The starting design is a 119-residue nanobody that finds no well-defined position on its target, a glutaredoxin-related protein from Pseudomonadota. All structures and binding effects described here are computed, and only experiments could confirm them.

Target sequence: MSKPVLFFANLCPDTAPFVAELARLEVDYESVEIMSSMANFKRFLTLRDQHPAFEQAKGNGYIGIPALLWADEQVVLDIHQLKDIFG

Starting design: EVQLVESGGGLVQPGGSLRLSCAASGRTLSTFDVGWFRQAPGQEREFVALIRSGGGSTDYSDSAKGRFTISRDNAKNTVYLQMNSLKPEDTGVYFCAAVLLERPSSLYWGQGTQVTVSS

Co-folded model of the target and the binder:
Amino acid sequence: MSKPVLFFANLCPDTAPFVAELARLEVDYESVEIMSSMANFKRFLTLRDQHPAFEQAKGNGYIGIPALLWADEQVVLDIHQLKDIFG
Amino acid sequence: EVQLVESGGGLVQPGGSLRLSCAASGRTLSTFDVGWFRQAPGQEREFVALIRSGGGSTDYSDSAKGRFTISRDNAKNTVYLQMNSLKPEDTGVYFCAAVLLERPSSLYWGQGTQVTVSS
């Protein structure tokens, strides 16, 4: 079972509260900082282009980070859903 | 809002050069990370080059290293991609993208400019 993957950017203001909630819930995850390398950005864009969870973000011109990919295909963009899933 | 307009594409022979421009209106690009992507028909978008805000550090794909140079001219609100030693595999639509990391973080795309490398 692959562990969750967090897509984020260090300078994105939503990152800190999202990471803090994951830490509070004791979720172990792989960190993918999308602005640190082209490989990371491509990895995120591949998910974003294919996964329906990003439809609203794409429609509004938003990147869609922080995003947590879990259970191989579930994507969480809303920090308030994390406790329902992992709590 | 930000509008991005790419230009400088065209038909060029293998070994030739093109300079692509990404001009912005609406907001200054100085605070954005700006990148170039390309897409051949039937393929996924491929990262080509990135120039970061602030200090302006750059990253390139393996296929672009040594041949392409990304640069920023804040006075003209424009990001450039100098493409040298072009190959047929460089053919595609080239898009610029601007990333602003704020609440919420934004991603803007241009409309694209066609680059065709053919004998």

Residues are numbered sequentially along each chain, not by an antibody scheme, and every edit is to the binder.

## Mutant 1: three CDR3 positions

The edits p.Leu101Ile + p.Glu102Asn + p.Pro104Ile change residues with no assignable partners in the starting design. Together they probably impair binding. The placement stays uncertain, so contacts offer no explanation, and the starting design is kept.

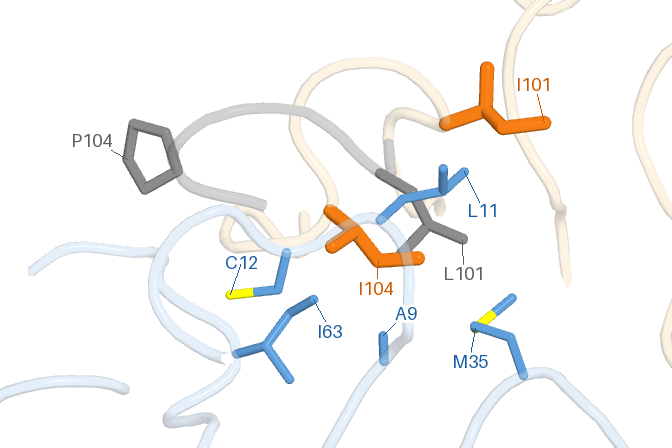
p.Leu101Ile + p.Pro104Ile near target Leu11, Met35 and Ile63 (blue), with the old binder overlaid on the new pose, old side chains gray and new ones orange. Dashes in these pictures mark polar contacts in a single prediction; the description keeps to bonds found in a majority of the models.

## Mutant 2: position 50

In CDR2, p.Leu50Phe replaces a leucine that likewise has no reliable contacts. Here the edit raises predicted binding and is carried forward. The nanobody now takes a defined position, with Phe50 against target Met35 and Met38. Methionines pack well around aromatic rings, which may provide an anchor.

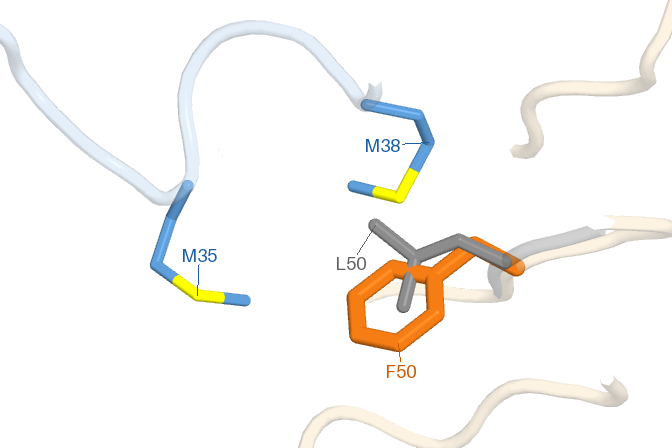
p.Leu50Phe beside target Met35 and Met38.

## Mutant 3: position 32

The edit p.Phe32Ala removes a CDR1 ring that has no stable contact with the target. For predicted binding it is beneficial, and it is retained. Ala32 has no stable partner either, so the contacts leave this gain unexplained.

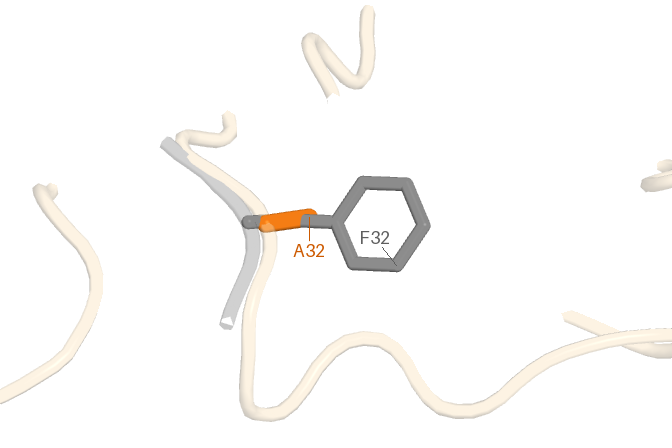
p.Phe32Ala, with no target residue near enough to draw.

## Mutant 4: CDR1 and CDR3

Next comes p.Asp33Met + p.Leu101Ser + p.Ser105Tyr. Asp33 rests on target Met35, and Leu101 on target Ala9 and Leu11. Ser105 touches target Ile65 and shares a backbone hydrogen bond with target Ile63. The modelled interaction is greatly weakened, and the edits are dropped. No clear pose remains. Lost hydrophobic packing at 101 or crowding at 105 could contribute, but the effects cannot be separated.

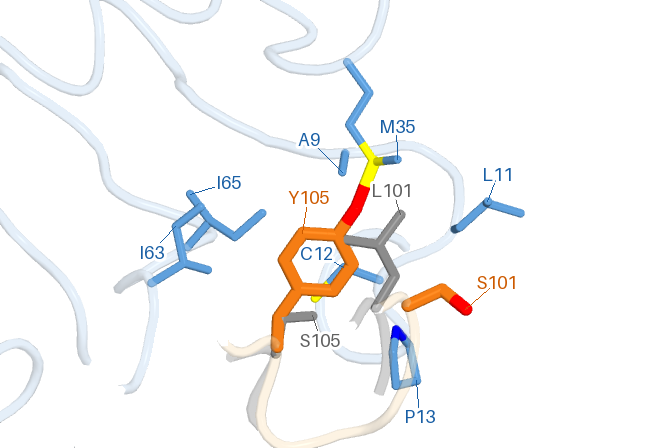
p.Leu101Ser + p.Ser105Tyr near target Ala9, Leu11, Ile63 and Ile65.

## Mutant 5: positions 103, 106 and 108

This mutant carries p.Arg103Met + p.Ser106Leu + p.Tyr108Val. Arg103 lies against target Pro13 and Asp14, hydrogen-bonding to the proline's backbone and forming a salt bridge with the aspartate. Ser106 grazes target Gly61, Tyr62 and Ile63, while Tyr108 has no consistent partner.

The mutant is predicted to associate more readily than the best design so far, and replaces it. Met103 still covers target Pro13 and Asp14, and Leu106 lies on target Tyr62. Elsewhere, binder Phe37 gains target Leu45 and binder Asp59 gains target Met38, while Ser105 loses target Ile65. Added nonpolar packing may outweigh the lost polar bonds, though no single edit can be credited.

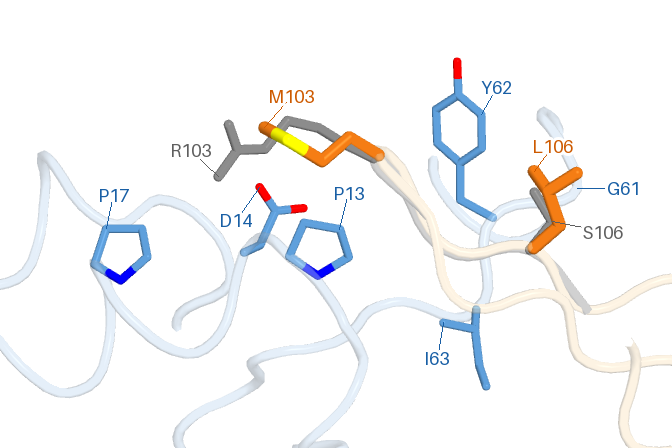
p.Arg103Met + p.Ser106Leu near target Pro13, Asp14 and Tyr62.

## Mutant 6: glycine at 105

The edit p.Ser105Gly removes the side chain from the residue whose backbone pairs with target Ile63. It probably impairs binding severely, so serine stays. The hydrogen bond survives, but binder Val99 loses contact with target Ile63. Glycine's flexibility may loosen the loop.

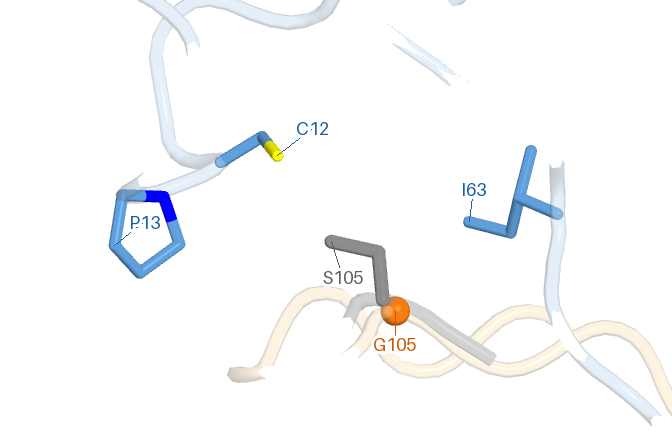
p.Ser105Gly near target Cys12, Pro13 and Ile63.

## Mutant 7: CDR2 and CDR3

The edits are p.Arg52Ser + p.Leu101Ile + p.Leu107Arg. Arg52 hydrogen-bonds to the backbone of target Met35, and Leu101 touches target Ala9 and Leu11. Leu107 pairs backbones with target Gly61 and leans on target Ile63. Here the edits sharply lower computed binding and are discarded. The pose becomes uncertain, plausibly because serine lacks arginine's reach or because a charge suits the nonpolar contact at 107 poorly.

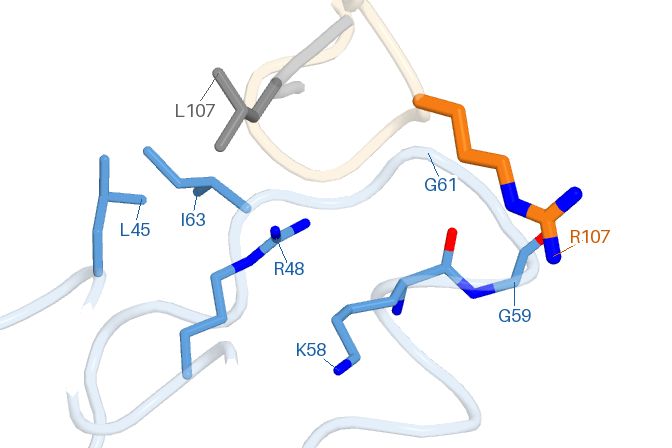
p.Leu107Arg, overlaid on the earlier pose, near target Leu45, Arg48, Gly61 and Ile63.

## Mutant 8: arginine at 105

With p.Ser105Arg, a long, charged residue replaces the serine paired with target Ile63. For predicted binding this is strongly detrimental, and it is not kept. Arg105 retains the backbone bond, touches target Cys12, Pro13 and Ile63, and forms a salt bridge with target Asp14, which binder Met103 no longer contacts. The new contacts may not repay the cost of fitting arginine in and disturbing Met103.

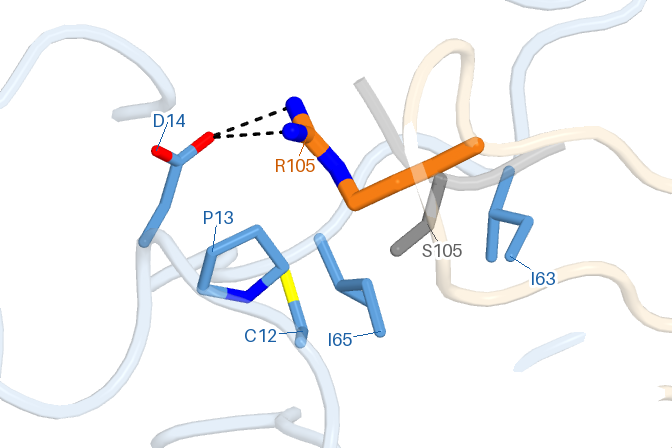
p.Ser105Arg near target Cys12, Pro13, Asp14 and Ile63.

## Mutant 9: positions 104 and 106

The pair p.Pro104Val + p.Leu106Ser changes both residues that rest on target Tyr62. The computed interaction is much weaker, and neither edit is adopted. The binder has no dependable placement, perhaps because it gives up both proline's rigidity and leucine's cover of the aromatic ring.

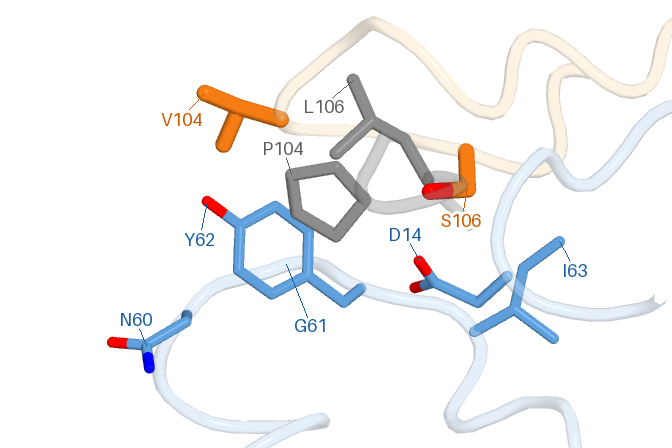
p.Pro104Val + p.Leu106Ser around target Gly61, Tyr62 and Ile63.

## Mutant 10: positions 104 and 105

In p.Pro104Val + p.Ser105Arg, the outgoing residues contact target Tyr62 and Ile63, respectively. This mutant is expected to associate far less readily than the best design so far and is set aside. Its pose is unresolved, whereas Arg105 alone allowed a defined one, which suggests that Pro104 helps hold the loop's shape.

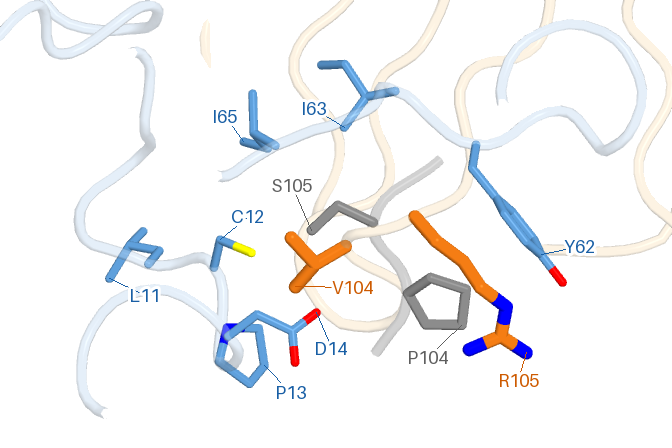
p.Pro104Val + p.Ser105Arg, overlaid on the earlier pose, near target Asp14, Tyr62 and Ile63.

## Mutant 11: position 59

The edit p.Asp59Ile replaces a CDR2 aspartate lying against target Met38. It probably impairs binding greatly, and aspartate is kept. Ile59 only brushes target Ser36 and Met38. Although more hydrophobic, its branched side chain may fit this spot less well.

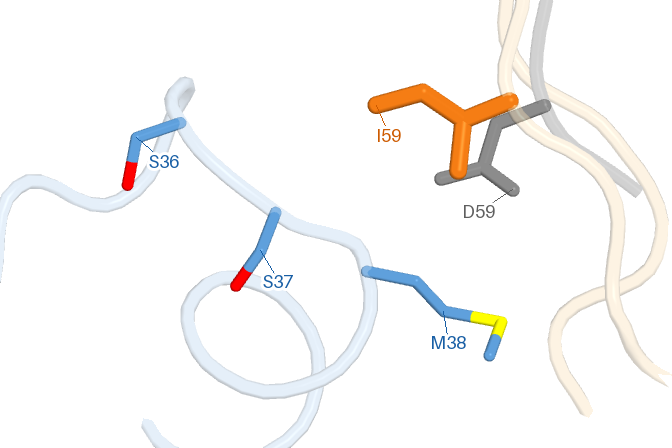
p.Asp59Ile beside target Ser36, Ser37 and Met38.

## Mutant 12: positions 102, 105 and 107

This mutant combines p.Glu102Tyr + p.Ser105Phe + p.Leu107Gly. Glu102 skims target Cys12 and Pro13, while Ser105 and Leu107 make the backbone bonds to target Ile63 and Gly61. Here predicted binding falls steeply, and the edits are dropped. No reliable pose emerges. Bulk at 105 and a missing side chain at 107 could each upset the backbone pairing.

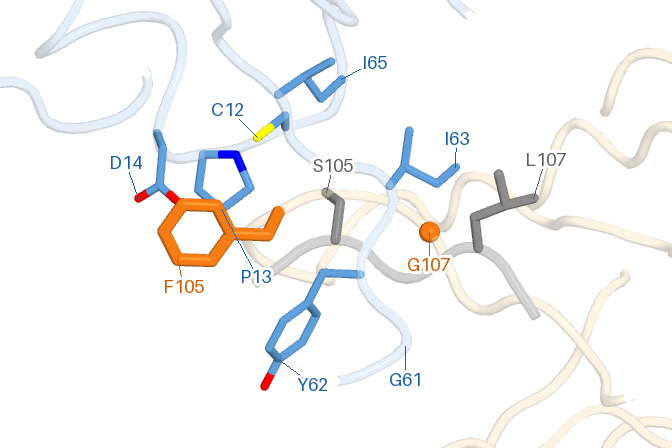
p.Ser105Phe + p.Leu107Gly near target Pro13, Gly61 and Ile63.

## Mutant 13: CDR1 and CDR2

The edits p.Asp33Asn + p.Ser53Ala alter an aspartate touching target Met35 and a serine with no lasting contact. For modelled binding they are beneficial, and both are carried forward. Asn33 stays on target Met35, and Ala53 remains unengaged. Binder Phe50 now also reaches target Phe41, and Leu101 reaches target Cys12. Removing a charge beside a nonpolar patch may help, though neither edit is tested alone.

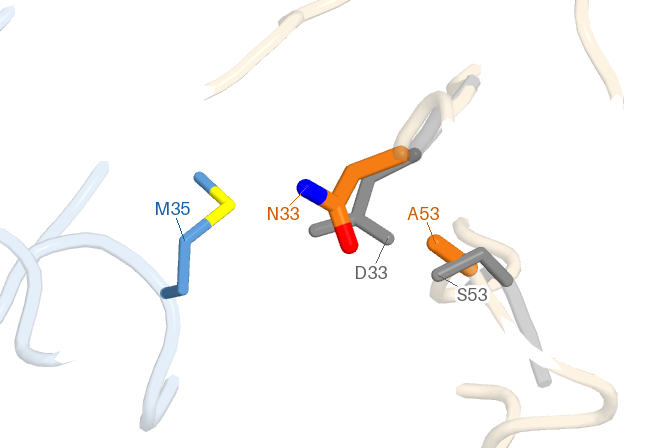
p.Asp33Asn + p.Ser53Ala with target Met35.

## Mutant 14: tryptophan at 105

The edit p.Ser105Trp puts the largest side chain where serine pairs with target Ile63. The predicted interaction is greatly weakened, so serine remains. The binder loses its defined placement. Taken with glycine and arginine, this suggests the position needs a small residue that still restrains the backbone.

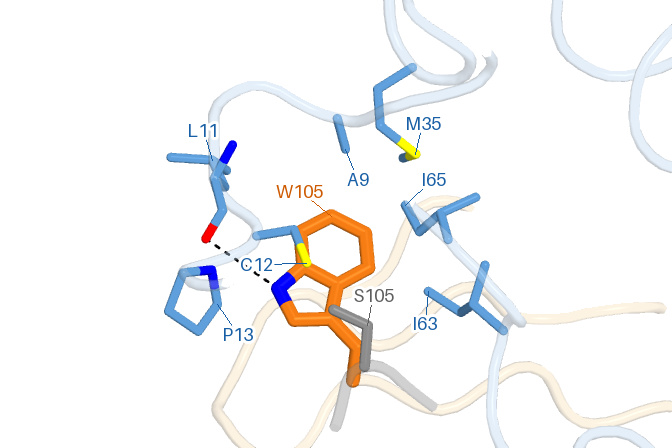
p.Ser105Trp near target Cys12, Pro13, Ile63 and Ile65.

## Mutant 15: positions 33, 103 and 106

In p.Asn33Thr + p.Met103Tyr + p.Leu106Ser, the old residues touch three parts of the target: Met35, the Pro13 and Asp14 pair, and Tyr62. The mutant is predicted to associate far less readily and is discarded. Without a settled pose the cause is unclear, although p.Leu106Ser also features in mutant 9, consistent with a role for the leucine.

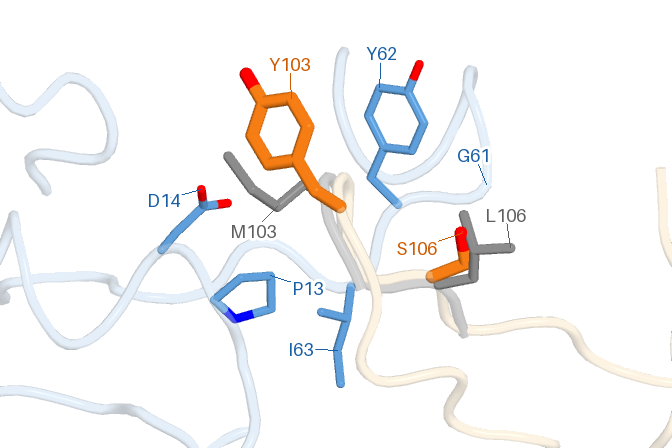
p.Met103Tyr + p.Leu106Ser near target Pro13, Asp14 and Tyr62.

## Mutant 16: position 107

The edit p.Leu107Val shortens the residue that bonds to the backbone of target Gly61 and rests on target Ile63. It probably impairs binding severely and is not adopted. The pose is no longer defined. Valine branches closer to the backbone and may lack the necessary reach, so hydrophobicity alone seems insufficient.

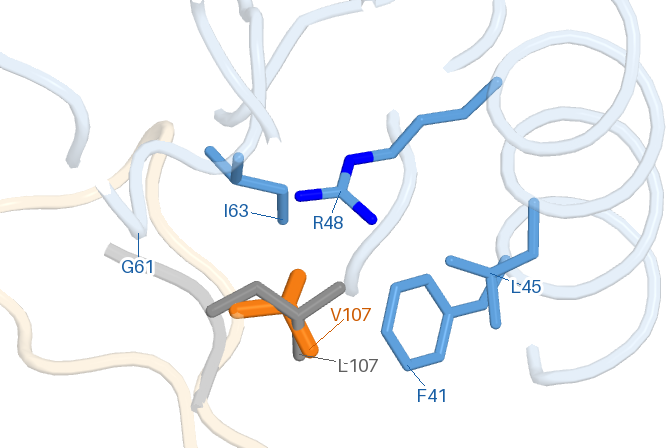
p.Leu107Val, overlaid on the earlier pose, near target Phe41, Leu45, Gly61 and Ile63.

## The final design

The best design overall is mutant 13, carrying p.Phe32Ala + p.Asp33Asn + p.Leu50Phe + p.Ser53Ala + p.Arg103Met + p.Ser106Leu + p.Tyr108Val. It has a confidently modelled interface and is predicted to bind far better than the start.

Final design: EVQLVESGGGLVQPGGSLRLSCAASGRTLSTANVGWFRQAPGQEREFVAFIRAGGGSTDYSDSAKGRFTISRDNAKNTVYLQMNSLKPEDTGVYFCAAVLLEMPSLLVWGQGTQVTVSS

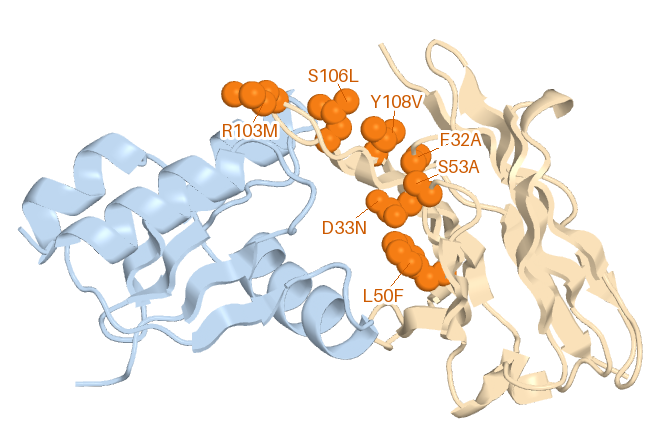
The final complex, with the target pale blue, the binder pale orange and side chains that differ from the start as orange spheres.

## What this target wants

The predictions favor a largely nonpolar interface supported by backbone hydrogen bonds. Target Met35, Met38, Phe41 and Leu45 take aromatic rings: binder Phe50, alongside framework Phe37 and Phe47. Around them, the favored binder has neutral Asn33, Arg52 reaching the backbone of target Met35, and aspartate rather than isoleucine at 59.

In CDR3, the favored arrangement pairs the backbones of Ser105 and Leu107 with target Ile63 and Gly61. Hydrophobic side chains fill in nearby: Val99 on target Met35, Phe41 and Ile63, Leu101 on target Ala9, Leu11 and Cys12, Met103 on target Pro13 and Asp14, and Pro104 and Leu106 on target Tyr62.

Single edits argue most clearly against glycine or bulky residues at 105, valine at 107 and isoleucine at 59. Combined edits also caution against serine at 52, 101 or 106 and against replacing Pro104. A salt bridge to target Asp14 appears unnecessary, and the predictions favor preserving the loop's fit over adding one.